Scientist: The target is a UrcA family protein from Actinomycetes, possibly just one domain of it, and the site in question lies mostly on strands. The binder is a nanobody, numbered sequentially along its chain.

The target sequence is: MHIRHALSRFGRIGLTVGAAAVLATGLATNAQAATGTIRYFDVNQAEFRIVDPPDNVCLALQVRADLIANETNRRMTIYLGTTCATRVTTIGPGEARSHIGGPQSVRITG

The starting nanobody is: QVQLQESGGGLVQAGGSLRLSCTASGRTDDVFAMGWFRQAPGKEREFVATVNLYKGTTDYADSVKGRFTISRDNAKNTVYLQMNSLKPEDTAVYYCAASRRLSVTTVEEANYWGQGTQVTVSS

Predicted starting complex, target first:
Amino acid sequence: MHIRHALSRFGRIGLTVGAAAVLATGLATNAQAATGTIRYFDVNQAEFRIVDPPDNVCLALQVRADLIANETNRRMTIYLGTTCATRVTTIGPGEARSHIGGPQSVRITG
Amino acid sequence: QVQLQESGGGLVQAGGSLRLSCTASGRTDDVFAMGWFRQAPGKEREFVATVNLYKGTTDYADSVKGRFTISRDNAKNTVYLQMNSLKPEDTAVYYCAASRRLSVTTVEEANYWGQGTQVTVSS
């Protein structure tokens, strides 16, 4: 096993992360993070960010979002409340939404 | 679904000024950034200036900082590019861009484009 160097993030540098059967069980593909940033703003226009969010995990936002943007490479579903129980909408890579009820959780869904 | 209309281009002497306008129409409720790009003959389209329509934050290409100012009028869905101290190398077709992202500083970030307006700076 010679992938001693590529520890924290996969894959930038090379094949490495994706090439390692060691870490590439079927579970590794399901544990992948999206690439990019979820940006959201409260009603006072303060910005909050989640970088390289994990796939298929309910992520509670620090504040209710007045505007939320999916600047990742995956689709993102937006929810009211902090538990991903009440779906608002799903937005694709590069899309944003504002004035949609103050959502407070998201999930990267594809 | 979003149409961009530029105006204000023309011929001007070096050292002069022009003001470009771009008005967005159609479904603009998910447009959060607008900006200007330019393309000189034989060159690739390059970033000039952008403004975030939500917070009003601006950004500029290094080659135009201090000479160009982007501004917005959200009530009119319009952005302006005030171009001062113009140089012959500013000669280009200027394109308005709009984006569903919060910034538009690269061609890939733009979702909508205008048809362009010619700016010619004579020496």

Colleague: All the structures and binding outcomes here are computed predictions, with nothing measured. The starting nanobody has no reliable placement on the target, so its contacts are unknown.

Scientist: Take leucine in place of the binder's Arg101, in CDR3. Does that raise, lower or preserve binding?

Colleague: It lowers predicted binding. The change trades a positive charge for a hydrophobic group, but the placement stays uncertain, so no contact explains the loss.

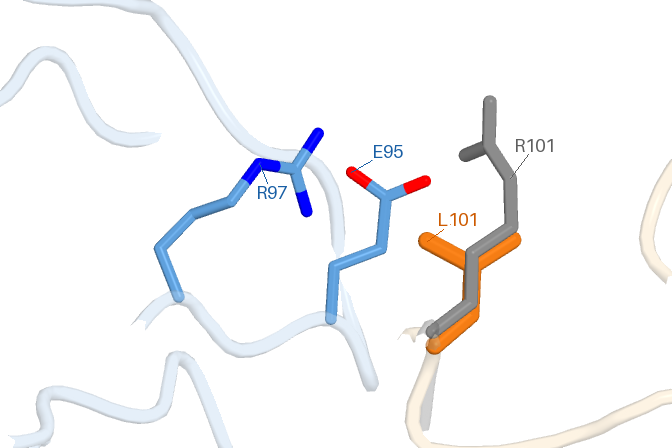
Leucine (orange) replaces Arg101 (gray), with target Glu95 and Arg97 in blue and the old binder overlaid on the new pose. Dashes in these pictures mark polar contacts in a single prediction; a bond that most other predictions lack is treated as absent in the text.

Scientist: How would you classify arginine in place of Lys55, in CDR2: affinity-enhancing, affinity-reducing or neutral?

Colleague: Affinity-reducing, by prediction, although the charge is conserved. There is still no dependable pose to interpret.

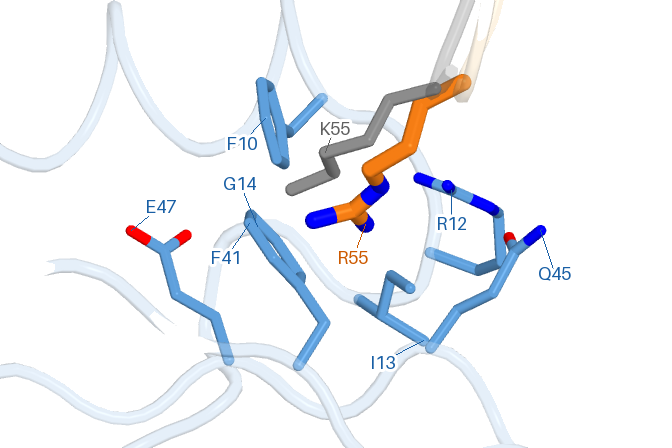
Arginine replaces Lys55 in an overlay on the new pose, with target residues including Phe41, Gln45 and Glu47.

Scientist: Does arginine in place of Tyr54 in CDR2, with proline in place of Leu102 in CDR3, damage the interface?

Colleague: Yes, binding is expected to suffer. One loop loses a ring and the other gains a backbone constraint, but the complex is too uncertain to blame either.

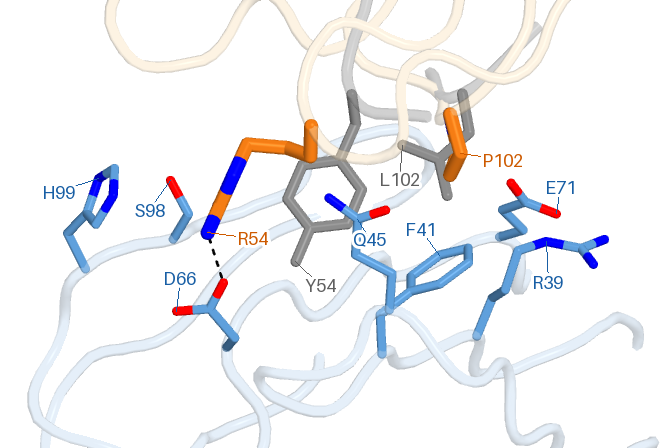
Arginine replaces Tyr54 and proline replaces Leu102, shown with target residues including Phe41, Asp66 and Glu71.

Scientist: Suppose we have leucine in place of Tyr54 and phenylalanine in place of Arg101. Is it a poorer binder?

Colleague: Yes, a poorer one in the prediction. Making both positions more hydrophobic leaves the docking unresolved.

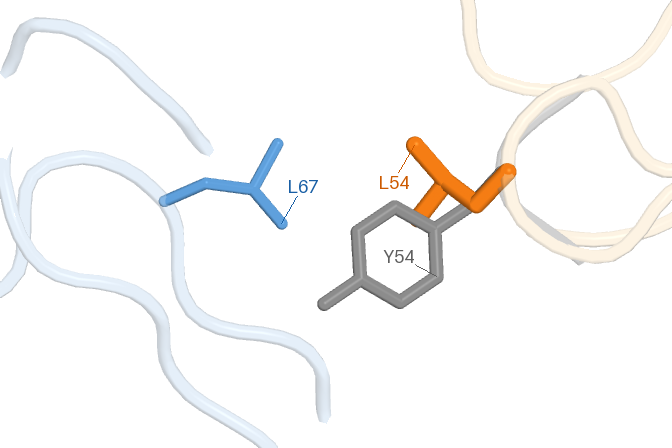
Leucine replaces Tyr54 in an overlay on the new pose, with target Leu67.

Scientist: Which way does binding go with tryptophan in place of Phe32, in CDR1, and isoleucine in place of Arg101?

Colleague: Computed binding falls. The larger ring and branched side chain yield no trustworthy pose, so the cause is unclear.

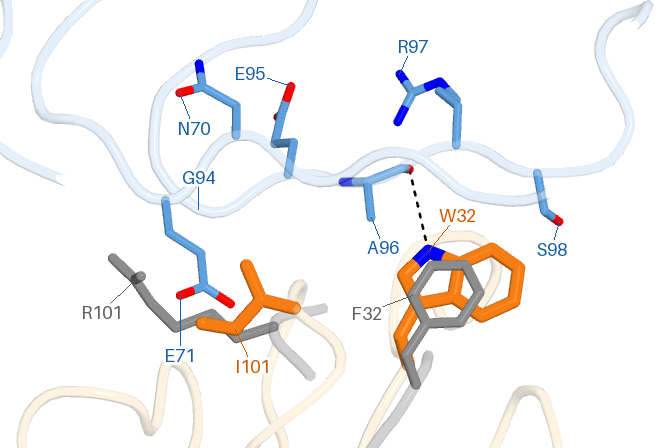
Tryptophan replaces Phe32 and isoleucine replaces Arg101, shown with target residues including Gly94, Ala96 and Arg97.

Scientist: How do you class tryptophan in place of Phe32 with tyrosine in place of Arg101?

Colleague: As reducing predicted affinity. Extra aromatic surface at these positions does not settle the nanobody onto a site.

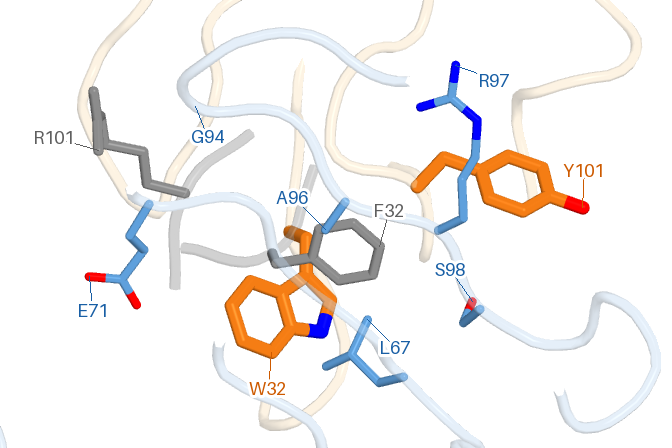
Tryptophan replaces Phe32 and tyrosine replaces Arg101, shown with target residues including Leu67, Gly94 and Arg97.

Scientist: Is binding harmed by proline in place of Tyr54 and lysine in place of Arg101?

Colleague: Yes, it is predicted to suffer, again without interpretable contacts. The starting nanobody remains the parent sequence.

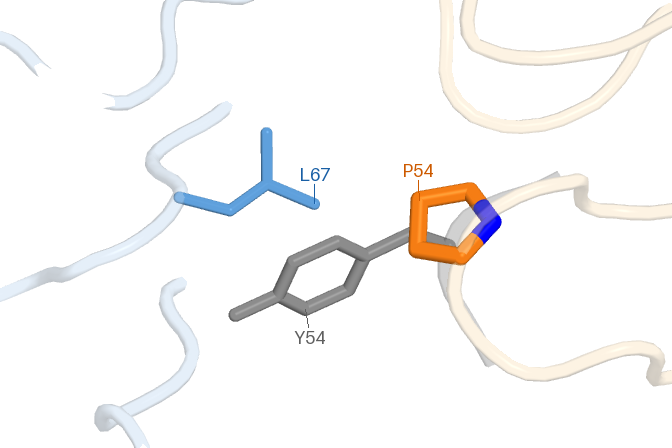
Proline replaces Tyr54 in an overlay on the new pose, with target Leu67.

Scientist: Imagine arginine in place of Lys55 and isoleucine in place of Leu102. Would that bind more poorly?

Colleague: No, it is predicted to bind far better, and it becomes the parent sequence. A credible pose appears. Arg55 forms a salt bridge with target Glu71 and lies against target Arg39, despite their like charges. Ile102 rests on target Glu71, Gly94 and Glu95, with a backbone-to-backbone hydrogen bond to Gly94.

Arg55 alone is unfavorable, so Ile102 makes the difference, either independently or in partnership with it. Isoleucine branches close to the backbone, which may favor an extended shape suited to this site.

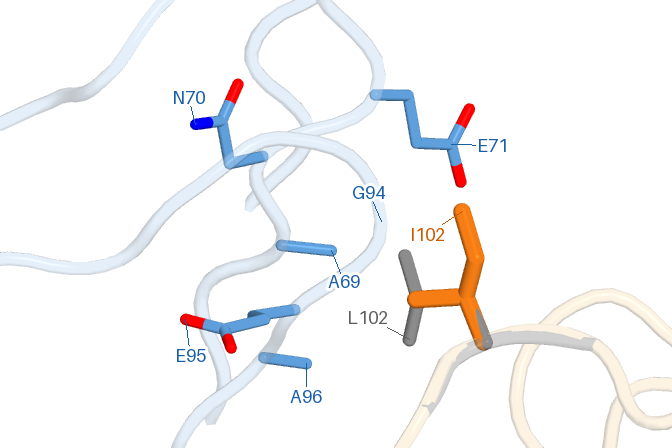
Isoleucine replaces Leu102 in an overlay on the new pose, with target residues including Glu71, Gly94 and Glu95.

Scientist: Next is asparagine in place of Asp30 in CDR1, with phenylalanine in place of Asn52 in CDR2. Neither old residue touches the target consistently. Does binding rise, fall or hold?

Colleague: Predicted binding rises, and both changes enter the parent sequence. Phe52 sits against target Phe41 and Leu67, while Asn30 only grazes target Ala96 and Arg97. The pose also shifts. The binder's Tyr54 leaves target Ala69 and Glu71 to hydrogen-bond with Gln45 and Asp66, and its Arg55 moves away from the positive charge of target Arg39.

Covering a hydrophobic patch and easing repulsion could both help, though this variant cannot separate the two changes.

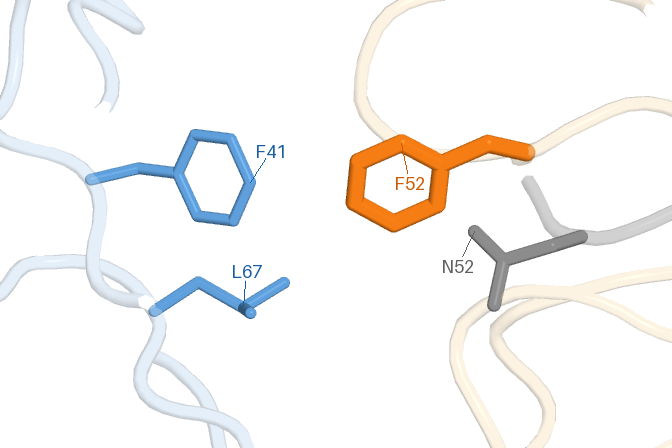
Phenylalanine replaces Asn52, shown with target Phe41 and Leu67.

Scientist: The binder's Phe32 lies against target Leu67, Ala96, Arg97 and Ser98. How would you classify alanine in its place?

Colleague: Strongly affinity-reducing, by prediction, and the pose becomes unreliable. A methyl group presumably cannot span the surface that the ring covers. As a single change, this points to Phe32 as an anchor.

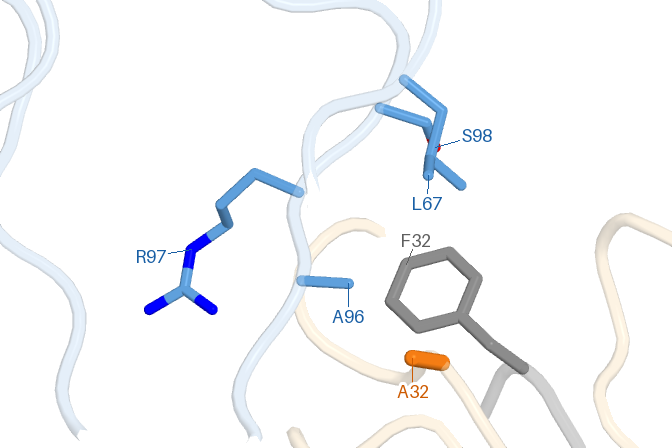
Alanine replaces Phe32, shown with target Leu67, Ala96, Arg97 and Ser98.

Scientist: Consider serine in place of Phe52 and leucine in place of Ile102. Phe52 covers target Phe41 and Leu67, and Ile102 now meets target Arg39, Phe41, Ala69 and Glu71. Is the interface damaged?

Colleague: Yes, modelled binding suffers greatly. Ser52 has no lasting contact, while Leu102 meets target Phe41, Leu67 and Ala69. The binder's Arg55 loses its hold on target Gln45 and returns near Arg39. A new salt bridge from binder Arg100 to target Glu95 evidently does not compensate. Losing the ring is a plausible cause, but the leucine may contribute.

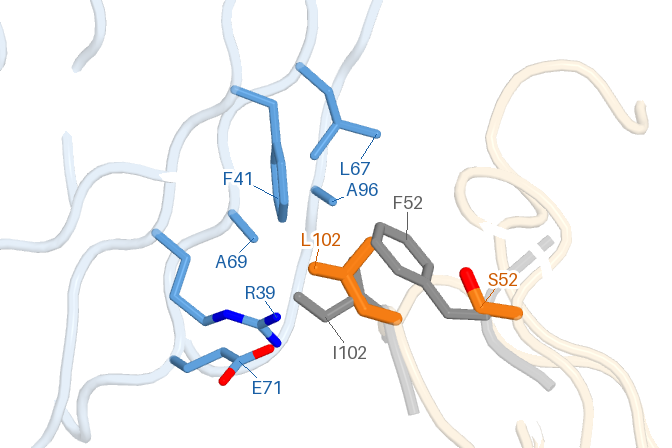
Serine replaces Phe52 and leucine replaces Ile102, shown with target residues including Phe41, Leu67 and Ala69.

Scientist: Suppose aspartate stands in place of Thr28, a CDR1 residue with no stable target contact. Is the binder poorer?

Colleague: No, it is predicted to be better, and Asp28 joins the parent sequence. It makes no stable contact either, and binder Arg55 stops packing against target Gln45, so the contacts do not explain the gain. An effect on loop shape or longer-range electrostatics is possible.

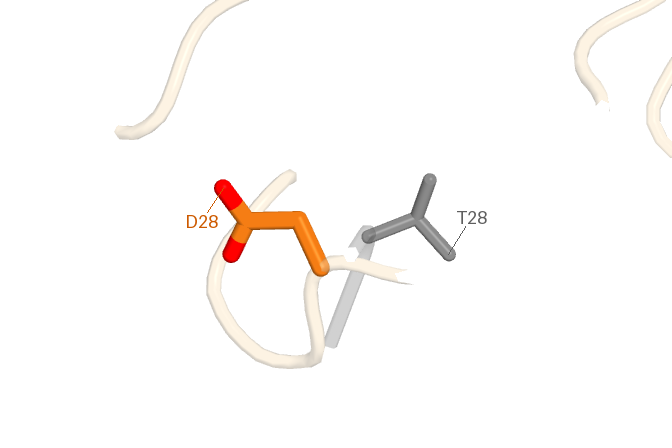
Aspartate replaces Thr28, with no target residue close enough to draw.

Scientist: What does tyrosine in place of Phe52, the ring against target Phe41 and Leu67, do to binding?

Colleague: It sharply lowers predicted binding, and no convincing pose remains. Tyrosine adds only a hydroxyl, which may crowd this hydrophobic patch or become buried without a hydrogen-bond partner.

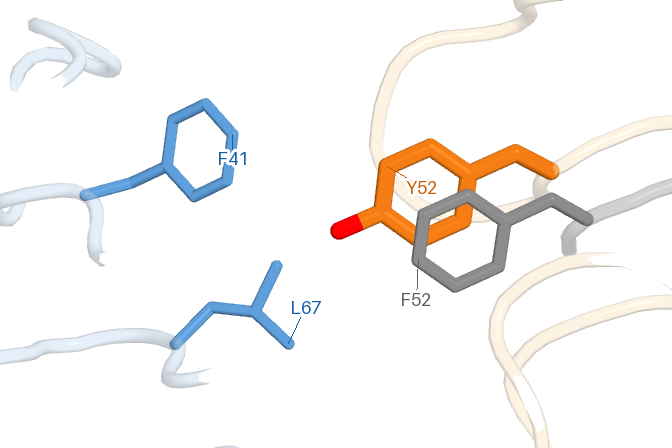
Tyrosine replaces Phe52, shown with target Phe41 and Leu67.

Scientist: Classify histidine in place of Phe32 with valine in place of Phe52. Both old rings touch target Leu67, the first also reaching Ala96 through Ser98 and the second Phe41.

Colleague: Affinity-reducing in the prediction, with a different pose. His32 touches target Ala96 and hydrogen-bonds to its backbone, while Val52 finds no steady partner. That polar bond probably cannot repay the lost hydrophobic packing.

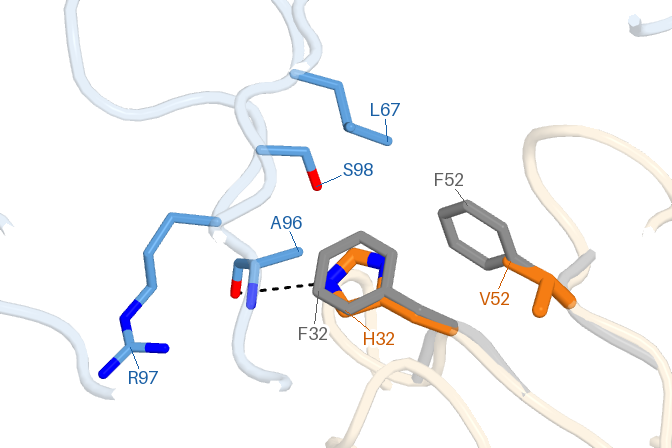
Histidine replaces Phe32 and valine replaces Phe52 in an overlay on the new pose, with target Leu67 and Ala96 through Ser98.

Scientist: Take serine in place of Phe32 and asparagine in place of Arg101. Phe32 has those same contacts, and Arg101 leans on target Gly94. Does this hurt the interface?

Colleague: Yes, binding is expected to suffer badly, and the placement becomes uncertain. That fits the result with alanine at position 32, although Asn101 may add its own cost.

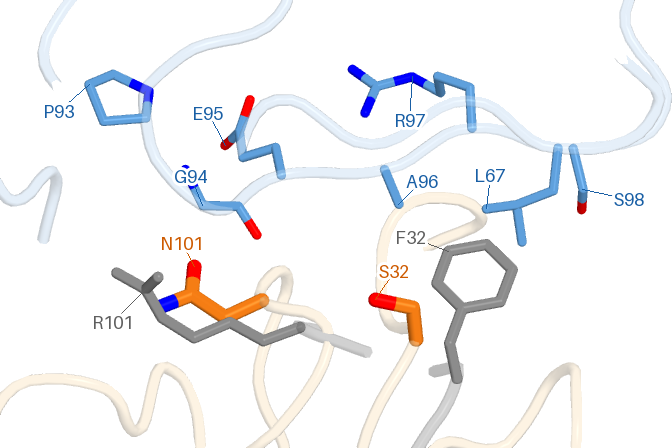
Serine replaces Phe32 and asparagine replaces Arg101, shown with target Leu67 and Pro93 through Ser98.

Scientist: Suppose leucine is in place of Phe32, on that same patch, and glycine in place of Arg55. On the target, Arg55 touches Phe41, hydrogen-bonds to the Gln45 backbone and forms a salt bridge with Glu47. Is this a poorer binder?

Colleague: Yes, far poorer as modelled, with no dependable pose. Glycine cannot form the salt bridge and may loosen CDR2, while leucine lacks a flat ring. Either could matter.

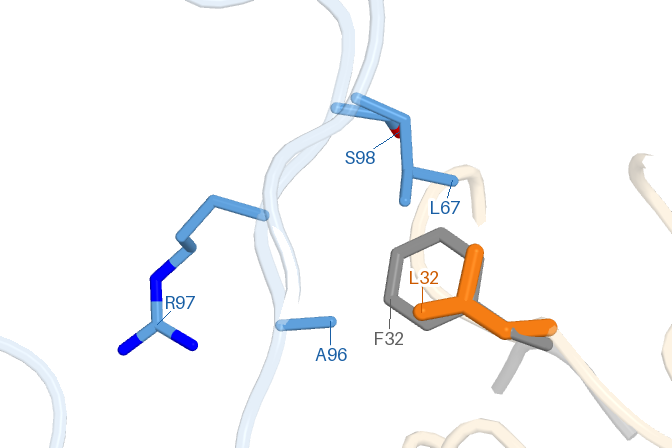
Leucine replaces Phe32, shown with target Leu67, Ala96, Arg97 and Ser98.

Scientist: Now pair leucine in place of Phe32 with tyrosine in place of Asn30. Asn30 just brushes target Ala96 and Arg97, part of the surface Phe32 covers. Is binding raised, lowered or preserved?

Colleague: Greatly lowered, by prediction. Tyr30 lies against target Arg97, and Leu32 keeps target Leu67 and Ala96 but loses Arg97 and Ser98. Binder Tyr54 also loses its hydrogen bond to the backbone of target Asp42. Hydrophobicity alone seems insufficient at position 32, though Tyr30 may share the blame.

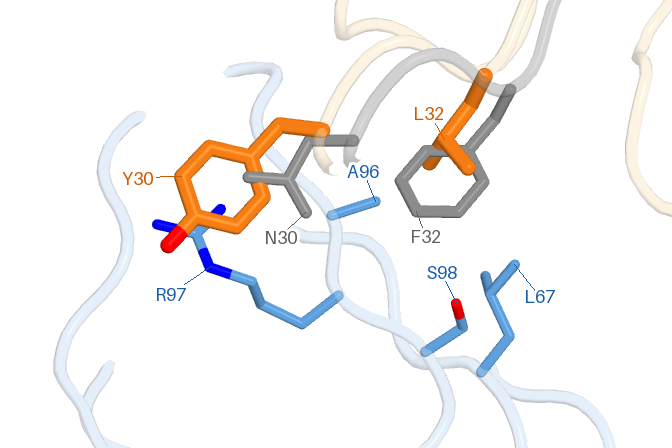
Leucine replaces Phe32 and tyrosine replaces Asn30, shown with target Leu67 and Ala96 through Ser98.

Scientist: How would you class asparagine in place of Tyr54 with valine in place of Ile102? Tyr54 nestles against target Phe41, Gln45 and Leu67, with hydrogen bonds to Asp42, Gln45 and Asp66. Ile102 touches target Arg39, Ala69 and Glu71.

Colleague: Predicted affinity is much reduced, and the docking is no longer reliable. Both replacements are smaller. Asparagine probably cannot match tyrosine's reach and packing, and valine may leave a gap, but their effects are not separated.

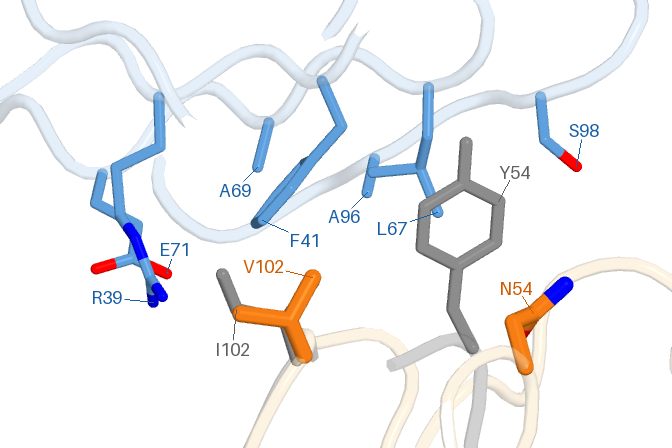
Asparagine replaces Tyr54 and valine replaces Ile102, shown with target residues including Arg39, Phe41, Leu67 and Glu71.

Scientist: Does serine in place of Asp29, a CDR1 residue without a persistent target contact, damage the interface?

Colleague: No, predicted binding stays about the same. Ser29 has no persistent contact either, which suggests this charge matters little. The parent sequence keeps Asp29.

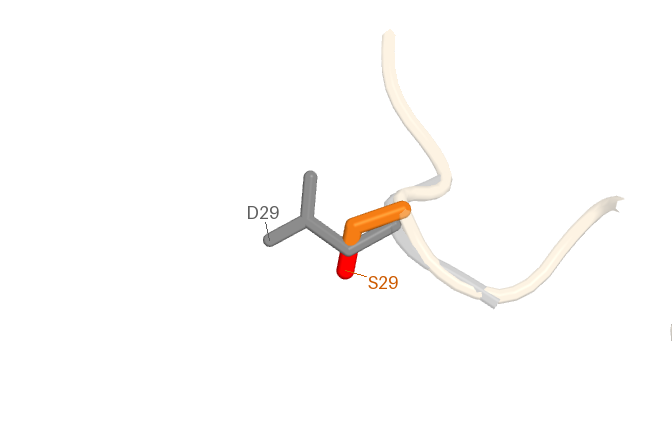
Serine replaces Asp29, with no target residue close enough to draw.

Scientist: Which design comes out best overall?

Colleague: The one carrying Asp28, Asn30, Phe52, Arg55 and Ile102. It has a confidently modelled interface and is predicted to bind far better than the starting nanobody.

Its sequence is: QVQLQESGGGLVQAGGSLRLSCTASGRDDNVFAMGWFRQAPGKEREFVATVFLYRGTTDYADSVKGRFTISRDNAKNTVYLQMNSLKPEDTAVYYCAASRRISVTTVEEANYWGQGTQVTVSS

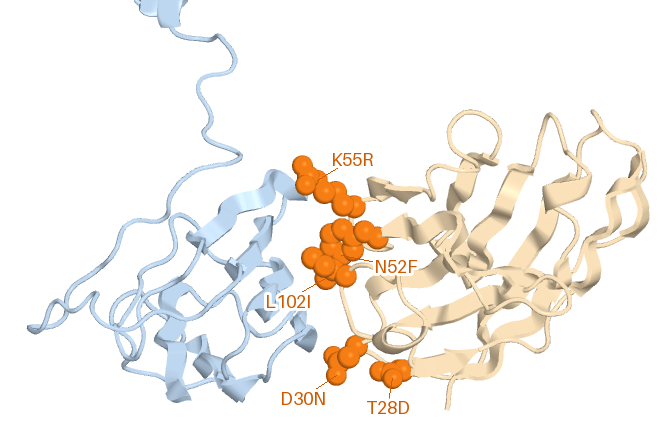
The final complex shows the target in pale blue and the binder in pale orange, with changed side chains as orange spheres.

Scientist: So what does this target want from a binder?

Colleague: The predictions favor aromatic rings gathered around the target's Phe41 and Leu67. That means phenylalanine at binder position 52, another at 32 extending over target Ala96 through Ser98, and tyrosine at 54 to combine packing with hydrogen bonds.

Around those rings, they favor arginine at 55 to pair with target Glu47, and isoleucine at 102 against target Arg39, Ala69 and Glu71. Binder Arg101 stays beside target Gly94, since no variant replacing it improves, and Asp28 helps without a steady contact.

They argue against shrinking the rings or adding a hydroxyl at 52. The clearest evidence is at positions 32 and 52, where a single change is enough to lose the predicted pose.